# Shaping a minibinder for a DUF2591 domain-containing protein

The target is a DUF2591 domain-containing protein from Candidatus Accumulibacter vicinus, or possibly one domain of it.

Target sequence: MKIKDLSGEALNYAVCVAEGNGGKLSTEGFVYYLHEGSEFLIFPDYLSWADGGPIIERECITITAYGEASDSPKNPDYWEACIHARDETIVMTGSSPLEAAMKCYVAYKIGDEVEIPEELR

Starting binder: MEIDIESMSLDELIARFAYLQAKFKNGKDDIDPDDPDVIEAYRIAEAIRRRLSPDSFRELLSLLQ

Here is the predicted structure of the unmutated complex.
Amino acid sequence: MKIKDLSGEALNYAVCVAEGNGGKLSTEGFVYYLHEGSEFLIFPDYLSWADGGPIIERECITITAYGEASDSPKNPDYWEACIHARDETIVMTGSSPLEAAMKCYVAYKIGDEVEIPEELR
Amino acid sequence: MEIDIESMSLDELIARFAYLQAKFKNGKDDIDPDDPDVIEAYRIAEAIRRRLSPDSFRELLSLLQ
């Protein structure tokens, strides 16, 4: 599945894989993994600031709001995220800062495509 | 099991979450993602996430691990 087409729990799964946690999928459709050192069950949500924010800060992801002129000064049409790698700049867009940033991170860590469980497609 | 998570206090949610995590550690088999206890733990984690700042949520999980 192409990174640009990821959203919701599919994107959350892809970030979990990119973080090296592997991730498993429940039949209820949520991502989980076992914290290896503690046998503690983790339910990540990288589309939340609690889980996605540290990734944005650690990876120095640039985030920009884009929009046409409107009567609302804070009404962007979409968000863009960038990672400046040594040989390339990785750019992704999304409906939120976290969505754009997490797509950008997955593309940086994994590449243009990722294997997504059928249940999430 | 039907649990009214929205009526629970933060302290009750944390205590229940810790109880479920201890139960998972003592299990004999691999974690079954369809186990009602796993589904309850997921719902509790999301309820706690909604009640705490991002930093407080991360600190709590670090303390429980």
């Amino acid at each position: 599945m192409k990174i640009k087409d990821l959203s919701g729990e599919a994107l959350n799964y892809a970030v979990c894989v990119a973080e090296g946690n592997g991730g498993k999928l429940s039949t209820e459709g949520f991502v989980y993994y076992l914290h290896e050192g503690s046998e503690f069950l983790i339910f990540p949500d990288y589309l939340s600031w609690a889980d996605g924010g540290p990734i944005i800060e650690r990876e120095c992801i640039t985030i920009t709001a884009y929009g046409e002129a409107s009567d609302s000064p804070k009404n962007p049409d979409y968000w863009e995220a960038c990672i400046h790698a040594r040989d390339e700049t990785i750019v992704m867009t999304g409906s939120s800062p976290l969505e754009a940033a997490m797509k950008c991170y997955v593309a940086y860590k994994i590449g243009d495509e990722v294997e997504i469980p059928e249940e999430l497609r | 099991m039907e649990i009214d998570i929205e009526s629970m206090s933060l302290d009750e949610l944390i205590a229940r979450f810790a109880y479920l995590q201890a139960k998972f550690k003592n299990g004999k088999d691999d974690i079954d993602p369809d186990d009602p206890d796993v589904i309850e733990a997921y719902r509790i984690a999301e309820a706690i996430r909604r009640r705490l700042s991002p930093d407080s949520f991360r600190e709590l999980l670090s303390l429980l691990q």

All structures and binding outcomes here are computed predictions, with no measurements behind them.

## The binder's second helix and the loop before it

Q: The starting binder is the first reference, the design to beat. How does Asp34→Glu/Ala45→Lys/Leu64→Phe compare?

A: This step is predicted to impair binding. In the binder's loop, Asp34 hydrogen-bonds to target Thr27, whereas the longer Glu only grazes it. Lys45 gains packing on target Phe43, but binder Val38 and Arg49 lose contacts with that residue. Phe64, like Leu, rests on target Phe40. The lost hydrogen bonds may outweigh new ones along the loop.

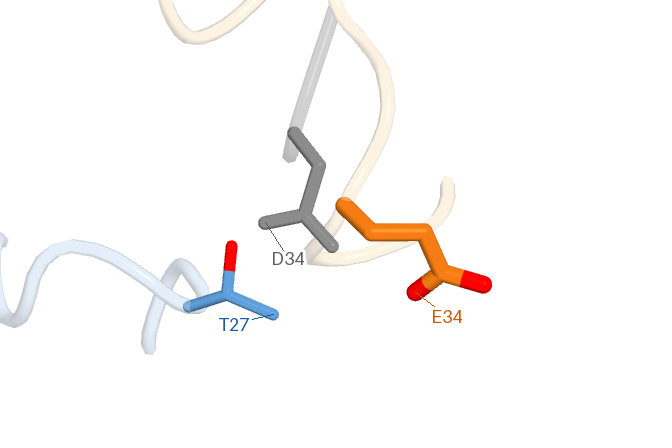
Asp34→Glu beside target Thr27, with the old side chain gray, the new one orange and the target blue. The close-ups each come from a single predicted structure, whose polar contacts are dashed; only those that persist from model to model count as bonds in the text.

Q: What does Ala45→Gly/Arg49→Leu do in the binder's second helix?

A: It is predicted to impair binding greatly, and no reliable complex emerges. In the reference, Arg49 hydrogen-bonds to the target's Phe43 backbone and Ser48, and forms a salt bridge with target Asp51. A leucine side chain can do none of this, and glycine may also loosen the helix.

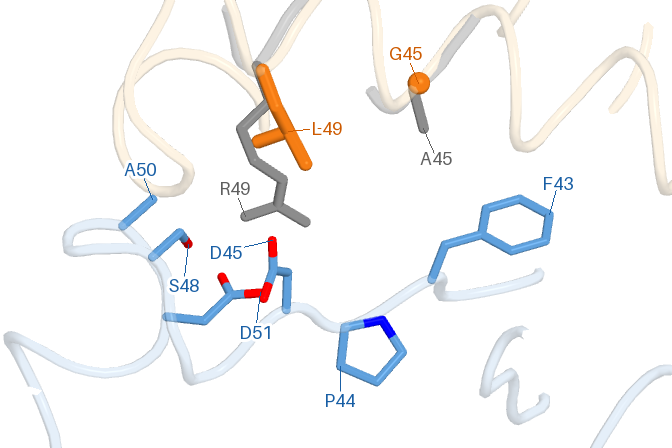
Arg49→Leu/Ala45→Gly laid onto the reference pose, near target Phe43, Ser48 and Asp51.

Q: How does the binder fare with Asp30→Asn/Ala45→Asp?

A: The pair is predicted to improve binding and becomes the reference. Loop position 30 has no lasting contact before or after. Ala45 hardly reaches target Phe43, while Asp lies against it. That fuller contact may help, though neither mutation is tested alone.

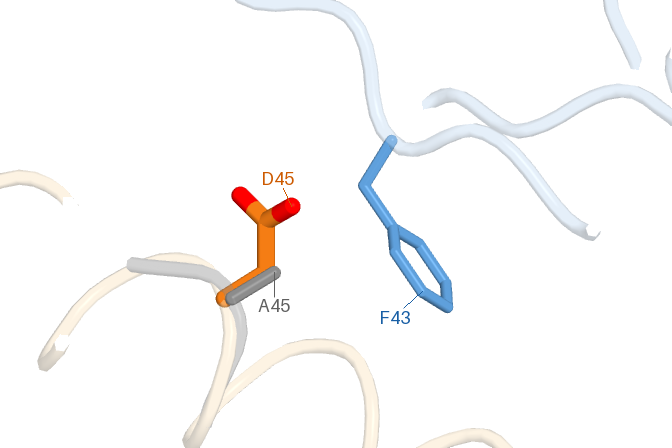
Ala45→Asp beside target Phe43.

## Around target Glu39, Phe40 and Leu41

Q: What follows from Lys28→His/Ile39→Leu in the binder?

A: Predicted binding is essentially unchanged, so the reference stays. His28 gives up the loop's lysine contact with target Glu39. On the second helix, Leu39 keeps the contact with target Glu28 and adds target Phe30. The changes may offset each other, or both may matter little.

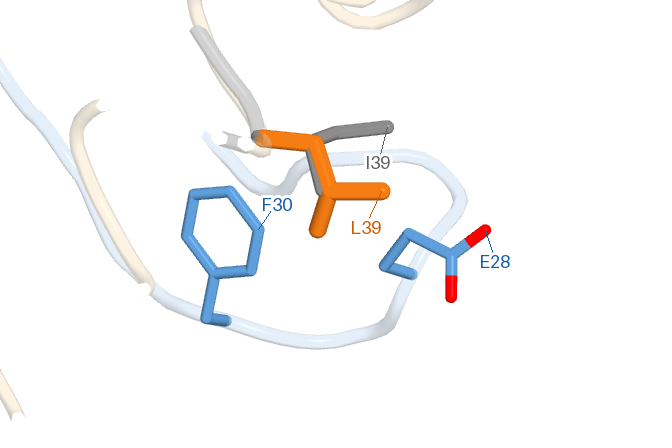
Ile39→Leu with target Glu28 and Phe30.

Q: And if the binder carries Phe17→Thr/Lys28→Arg?

A: Binding is predicted to stay about level, and neither mutation is kept. On the first helix, the small Thr17 loses most of the ring's packing against target Phe40. Arg28 adds a salt bridge to target Glu39 and reaches target Leu34, which may compensate.

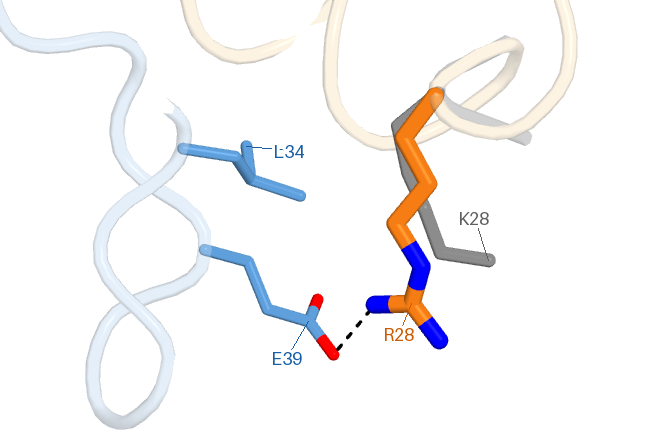
Lys28→Arg with target Leu34 and Glu39.

Q: What is the effect of Gln21→Thr/Tyr42→Met, on the binder's first and second helices?

A: This step is predicted to impair binding severely. Gln21 lies against target Phe40 and Leu41 and hydrogen-bonds to the latter's backbone; the shorter Thr retains only the Phe40 contact. Met42 still meets target Phe30 and Phe43, as Tyr does, so position 21 is the likelier cause.

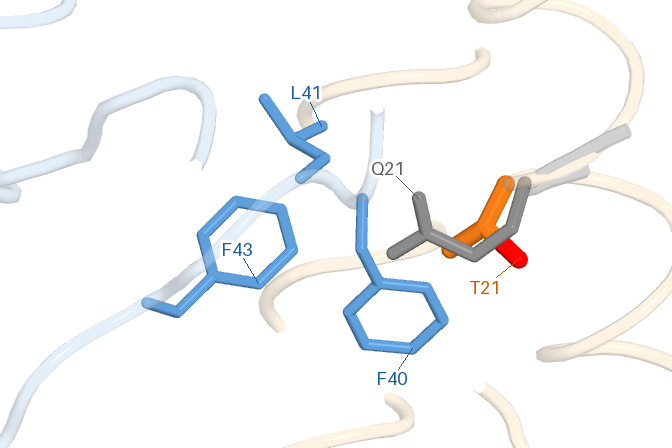
Gln21→Thr with target Phe40, Leu41 and Phe43.

Q: How does the binder respond to Gln21→Glu/Lys28→Tyr/Asp34→Val?

A: These mutations are predicted to impair binding sharply. Glu21 keeps glutamine's contacts, hydrogen bond included, but placing an acid against hydrophobic residues could be costly. In the loop, Tyr28 touches target Leu34 instead of Glu39, Val34 cannot hydrogen-bond to target Thr27, and binder Pro33 leaves target Ser26 and Tyr32. The blame may be shared.

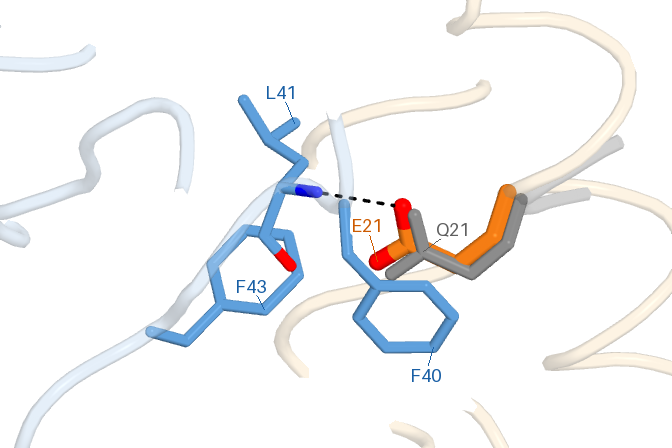
Gln21→Glu with target Phe40, Leu41 and Phe43.

Q: What comes of the binder mutations Phe17→Ile/Gln21→Trp/Gln65→Tyr?

A: They are predicted to impair binding heavily, leaving the binder's placement uncertain. All three original residues touch target Phe40. Bulky Trp21 may crowd that patch and forfeit glutamine's bond to the target backbone, though this is only an inference.

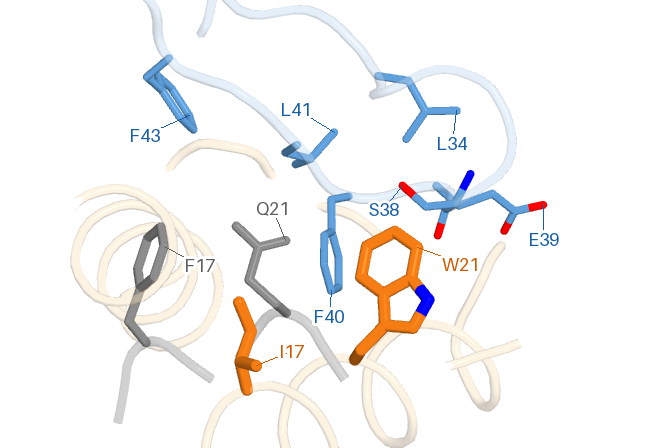
Gln21→Trp/Phe17→Ile near target Phe40, Leu41 and Phe43.

Q: Where does Phe24→Gln/Arg58→Lys leave the binder?

A: The pair is predicted to impair binding greatly, with no dependable bound arrangement. Phe24, on the first helix, covers target Leu41, a job poorly suited to polar Gln. Arg58, on the third, hydrogen-bonds to the backbone of target Trp49 and Ala50, which lysine's single amino group may not span. Either loss could contribute.

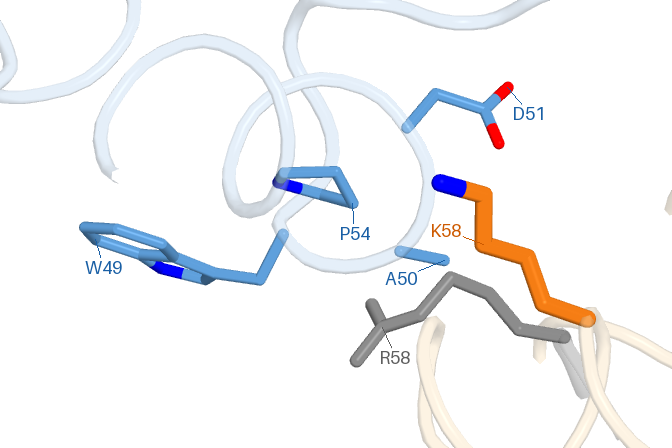
Arg58→Lys laid onto the reference pose, near target Trp49, Ala50, Asp51 and Pro54.

Q: What about Phe24→Leu/Lys25→Arg, both on the binder's first helix?

A: Little change in binding is predicted, and the reference stands. Leu24 only brushes target Leu41 but remains hydrophobic, so a ring seems optional here. Arg25 reproduces lysine's contact with target Glu39 and its hydrogen bond to the target Ser38 backbone.

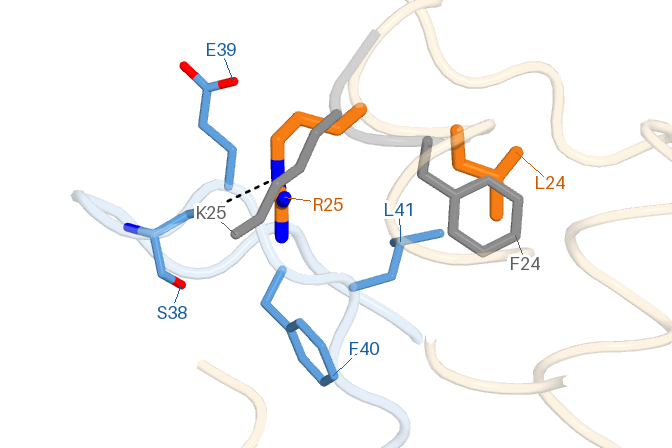
Lys25→Arg/Phe24→Leu with target Ser38, Glu39, Phe40 and Leu41.

## Around target Phe30 and Phe43

Q: How does a binder with Phe17→Tyr/Arg49→Lys/Leu64→Ile compare?

A: This step is predicted to impair binding. Lys49 keeps the bond to the target Phe43 backbone but loses target Ser48 and Asp51, suggesting that charge alone cannot replace arginine's several hydrogen-bond donors. Tyr17 leaves target Phe40 and only skims target Leu41 and Phe43, while Ile64 preserves leucine's packing.

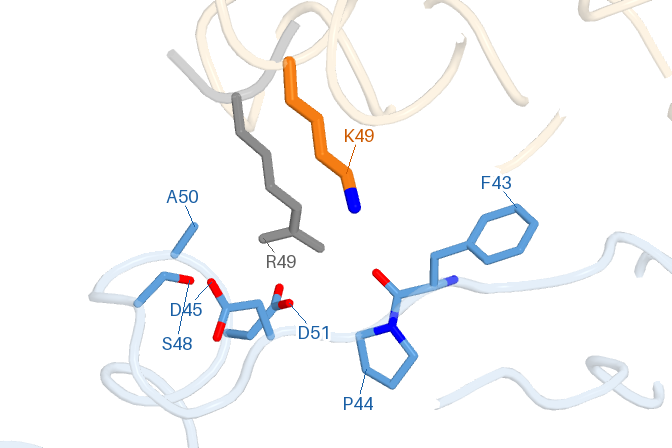
Arg49→Lys near target Phe43, Ser48 and Asp51.

Q: What happens with Asp29→Phe/Tyr42→His in the binder?

A: The mutations are predicted to improve binding, and both enter the reference. Asp29 has no stable partner on the target, whereas Phe reaches from the loop to target Leu34. His42 keeps tyrosine's contacts with target Phe30 and Phe43. The binder's Ile31 backbone also gains hydrogen bonds to target Lys24 and Tyr32, although Asp34 loses its bond to target Thr27. The new hydrophobic contact and the resettled loop plausibly account for the gain.

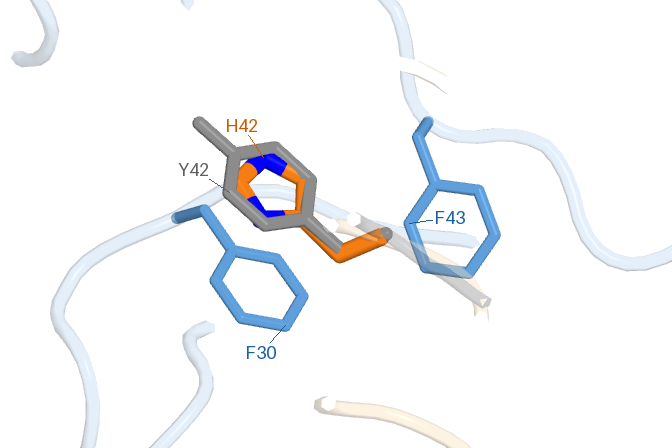
Tyr42→His with target Phe30 and Phe43.

Q: What does Lys28→Arg/Asp34→Glu/Ala41→Ile do to this binder?

A: It is predicted to impair binding markedly. Contacts at the mutated sites do not explain why: position 28 stays free, 34 stays on target Thr27, and 41 on target Phe43. Elsewhere, binder Phe17, Phe29 and Leu61 each lose a hydrophobic contact. Perhaps the branched Ile41 props the surfaces apart where alanine lets them close.

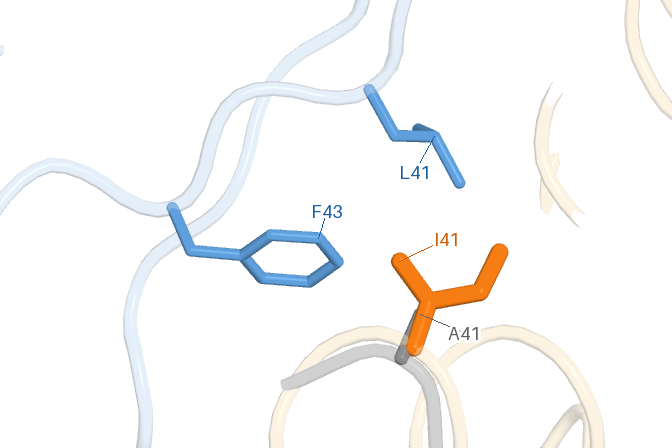
Ala41→Ile with target Leu41 and Phe43.

Q: What results from Lys25→Arg/Val38→Leu/Arg58→Thr, one mutation on each binder helix?

A: Together they are predicted to improve binding, and all three are carried forward. The longer Leu38 keeps target Phe30 and Tyr32 and trades target Leu41 for Phe43, while binder Phe29 spreads onto target Phe40 and Leu41. Arg25 bonds to the backbone of target Glu39 instead of Ser38. Thr58 loses arginine's hydrogen bonds, showing that they are dispensable here, and binder Ile31 loses its own. Better hydrophobic packing may outweigh these losses.

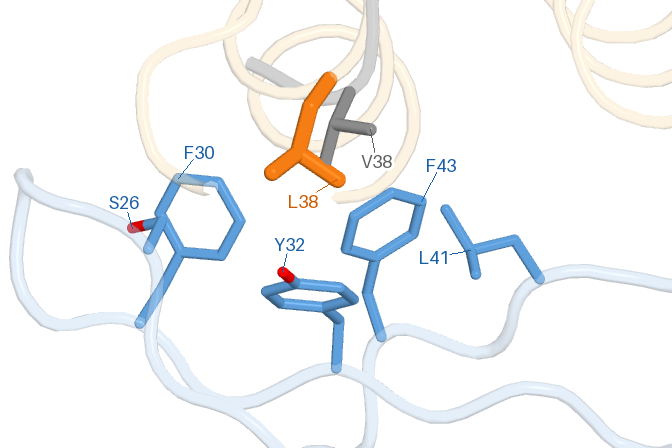
Val38→Leu among target Phe30, Tyr32, Leu41 and Phe43.

## The binder's loops and neighbouring helices

Q: What is the outcome of Ile5→Val/Asp32→Ala/Leu52→Met, all in binder loops?

A: Predicted binding holds about steady, and the reference is retained. None of these positions has a persistent target contact before or after, which probably explains their tolerance.

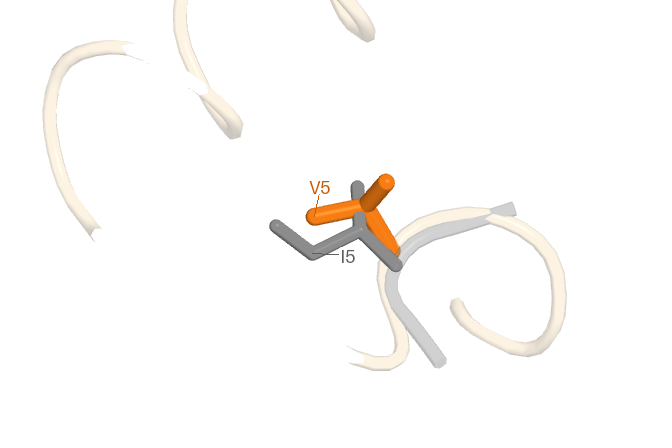
Ile5→Val, with no target residue near enough to draw.

Q: How does Arg25→Asp/Pro33→Tyr affect the binder?

A: It is predicted to impair binding. Pro33 sits against target Ser26, and its backbone hydrogen-bonds with target Thr27; Tyr keeps none of this, perhaps because proline's rigidity shapes the loop. Asp25 loses the bond to the target Glu39 backbone and puts a negative charge beside that acidic residue. Binder Phe17 and Phe29 also lose packing.

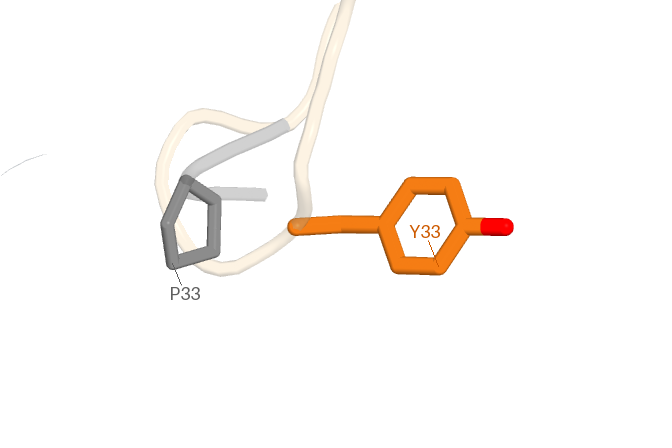
Pro33→Tyr, with the old binder laid onto the new pose and no target residue near enough to draw.

Q: Suppose the binder takes His42→Tyr/Pro54→Ile. What then?

A: This step is predicted to impair binding severely, and no trustworthy pose is found. Tyr42 fits against target Phe30 and Phe43 in earlier references, so suspicion falls on losing binder Pro54, which sits early in the third helix against target Trp49 and Ala50. Tyrosine might, however, fit less well now that binder Leu38 is present.

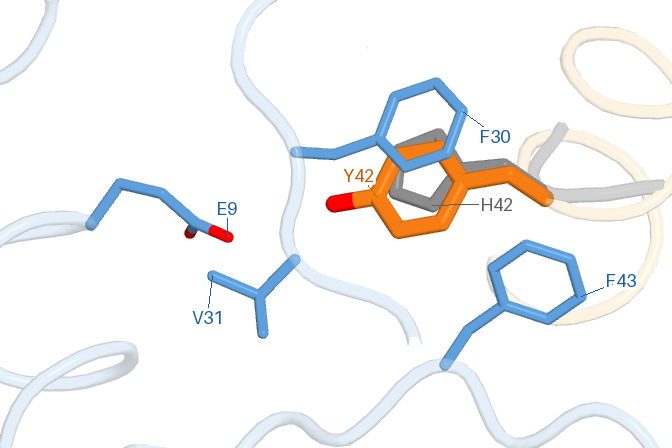
His42→Tyr laid onto the reference pose, near target Glu9, Phe30, Val31 and Phe43.

Q: What do the binder mutations Gln21→Met/Phe29→Tyr/His42→Ile bring?

A: They are predicted to impair binding greatly, with no convincing complex to inspect. Met21 lacks the amide that bonds to the target Leu41 backbone. Tyr29 adds a hydroxyl to a ring in largely hydrophobic surroundings, and Ile42 replaces a flat ring beside two target phenylalanines. Any of these could be responsible.

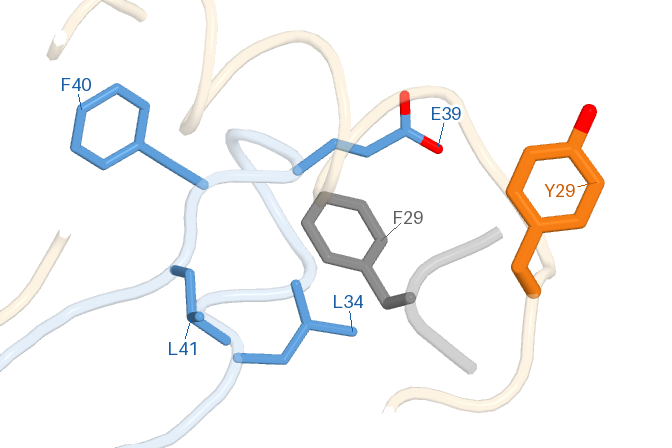
Phe29→Tyr laid onto the reference pose, near target Leu34, Glu39, Phe40 and Leu41.

Q: How does the binder fare with Pro33→Gly/Phe57→Pro?

A: The pair is predicted to impair binding drastically, and the binder cannot be placed reliably. Gly33 may slacken the loop that meets target Ser26 and Thr27. Phe57 makes only glancing contact with target Ala50, so any harm from proline there more likely comes from disrupting the third helix.

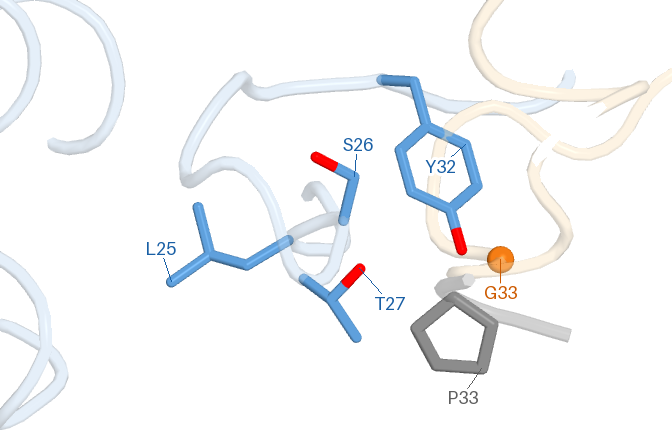
Pro33→Gly laid onto the reference pose, near target Leu25, Ser26, Thr27 and Tyr32.

## The whole interface

The best design carries Lys25→Arg/Asp29→Phe/Asp30→Asn/Val38→Leu/Tyr42→His/Ala45→Asp/Arg58→Thr, which together are predicted to improve binding greatly over the start.

Final binder: MEIDIESMSLDELIARFAYLQAKFRNGKFNIDPDDPDLIEAHRIDEAIRRRLSPDSFTELLSLLQ

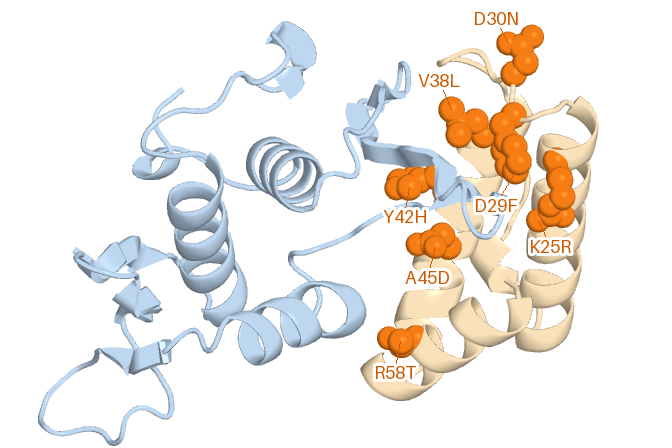
The final complex, with the target pale blue, the binder pale orange and side chains that differ from the start as orange spheres.

The predictions favor hydrophobic cover for two neighbouring target patches. Binder Phe17, Phe24, Phe29, Ile31, Leu61 and Leu64 surround target Leu34, Phe40 and Leu41. Binder Leu38, Ile39 and a small Ala41, joined by His42 and Asp45, meet the rings of target Phe30, Tyr32 and Phe43.

They also favor specific polar partners: a neutral Gln21 for the target Leu41 backbone, Arg49 for the target's Phe43 backbone, Ser48 and Asp51, and a basic residue at 25 beside target Glu39. Binder prolines 33 and 54 add contacts and appear worth keeping, while Arg58 can be given up.

Although mutations made together leave individual blame uncertain, the predictions argue against replacing binder Gln21 or Arg49, adding bulk at 41, placing a polar residue at 24 or an acid at 25, and introducing glycine or proline within the helices.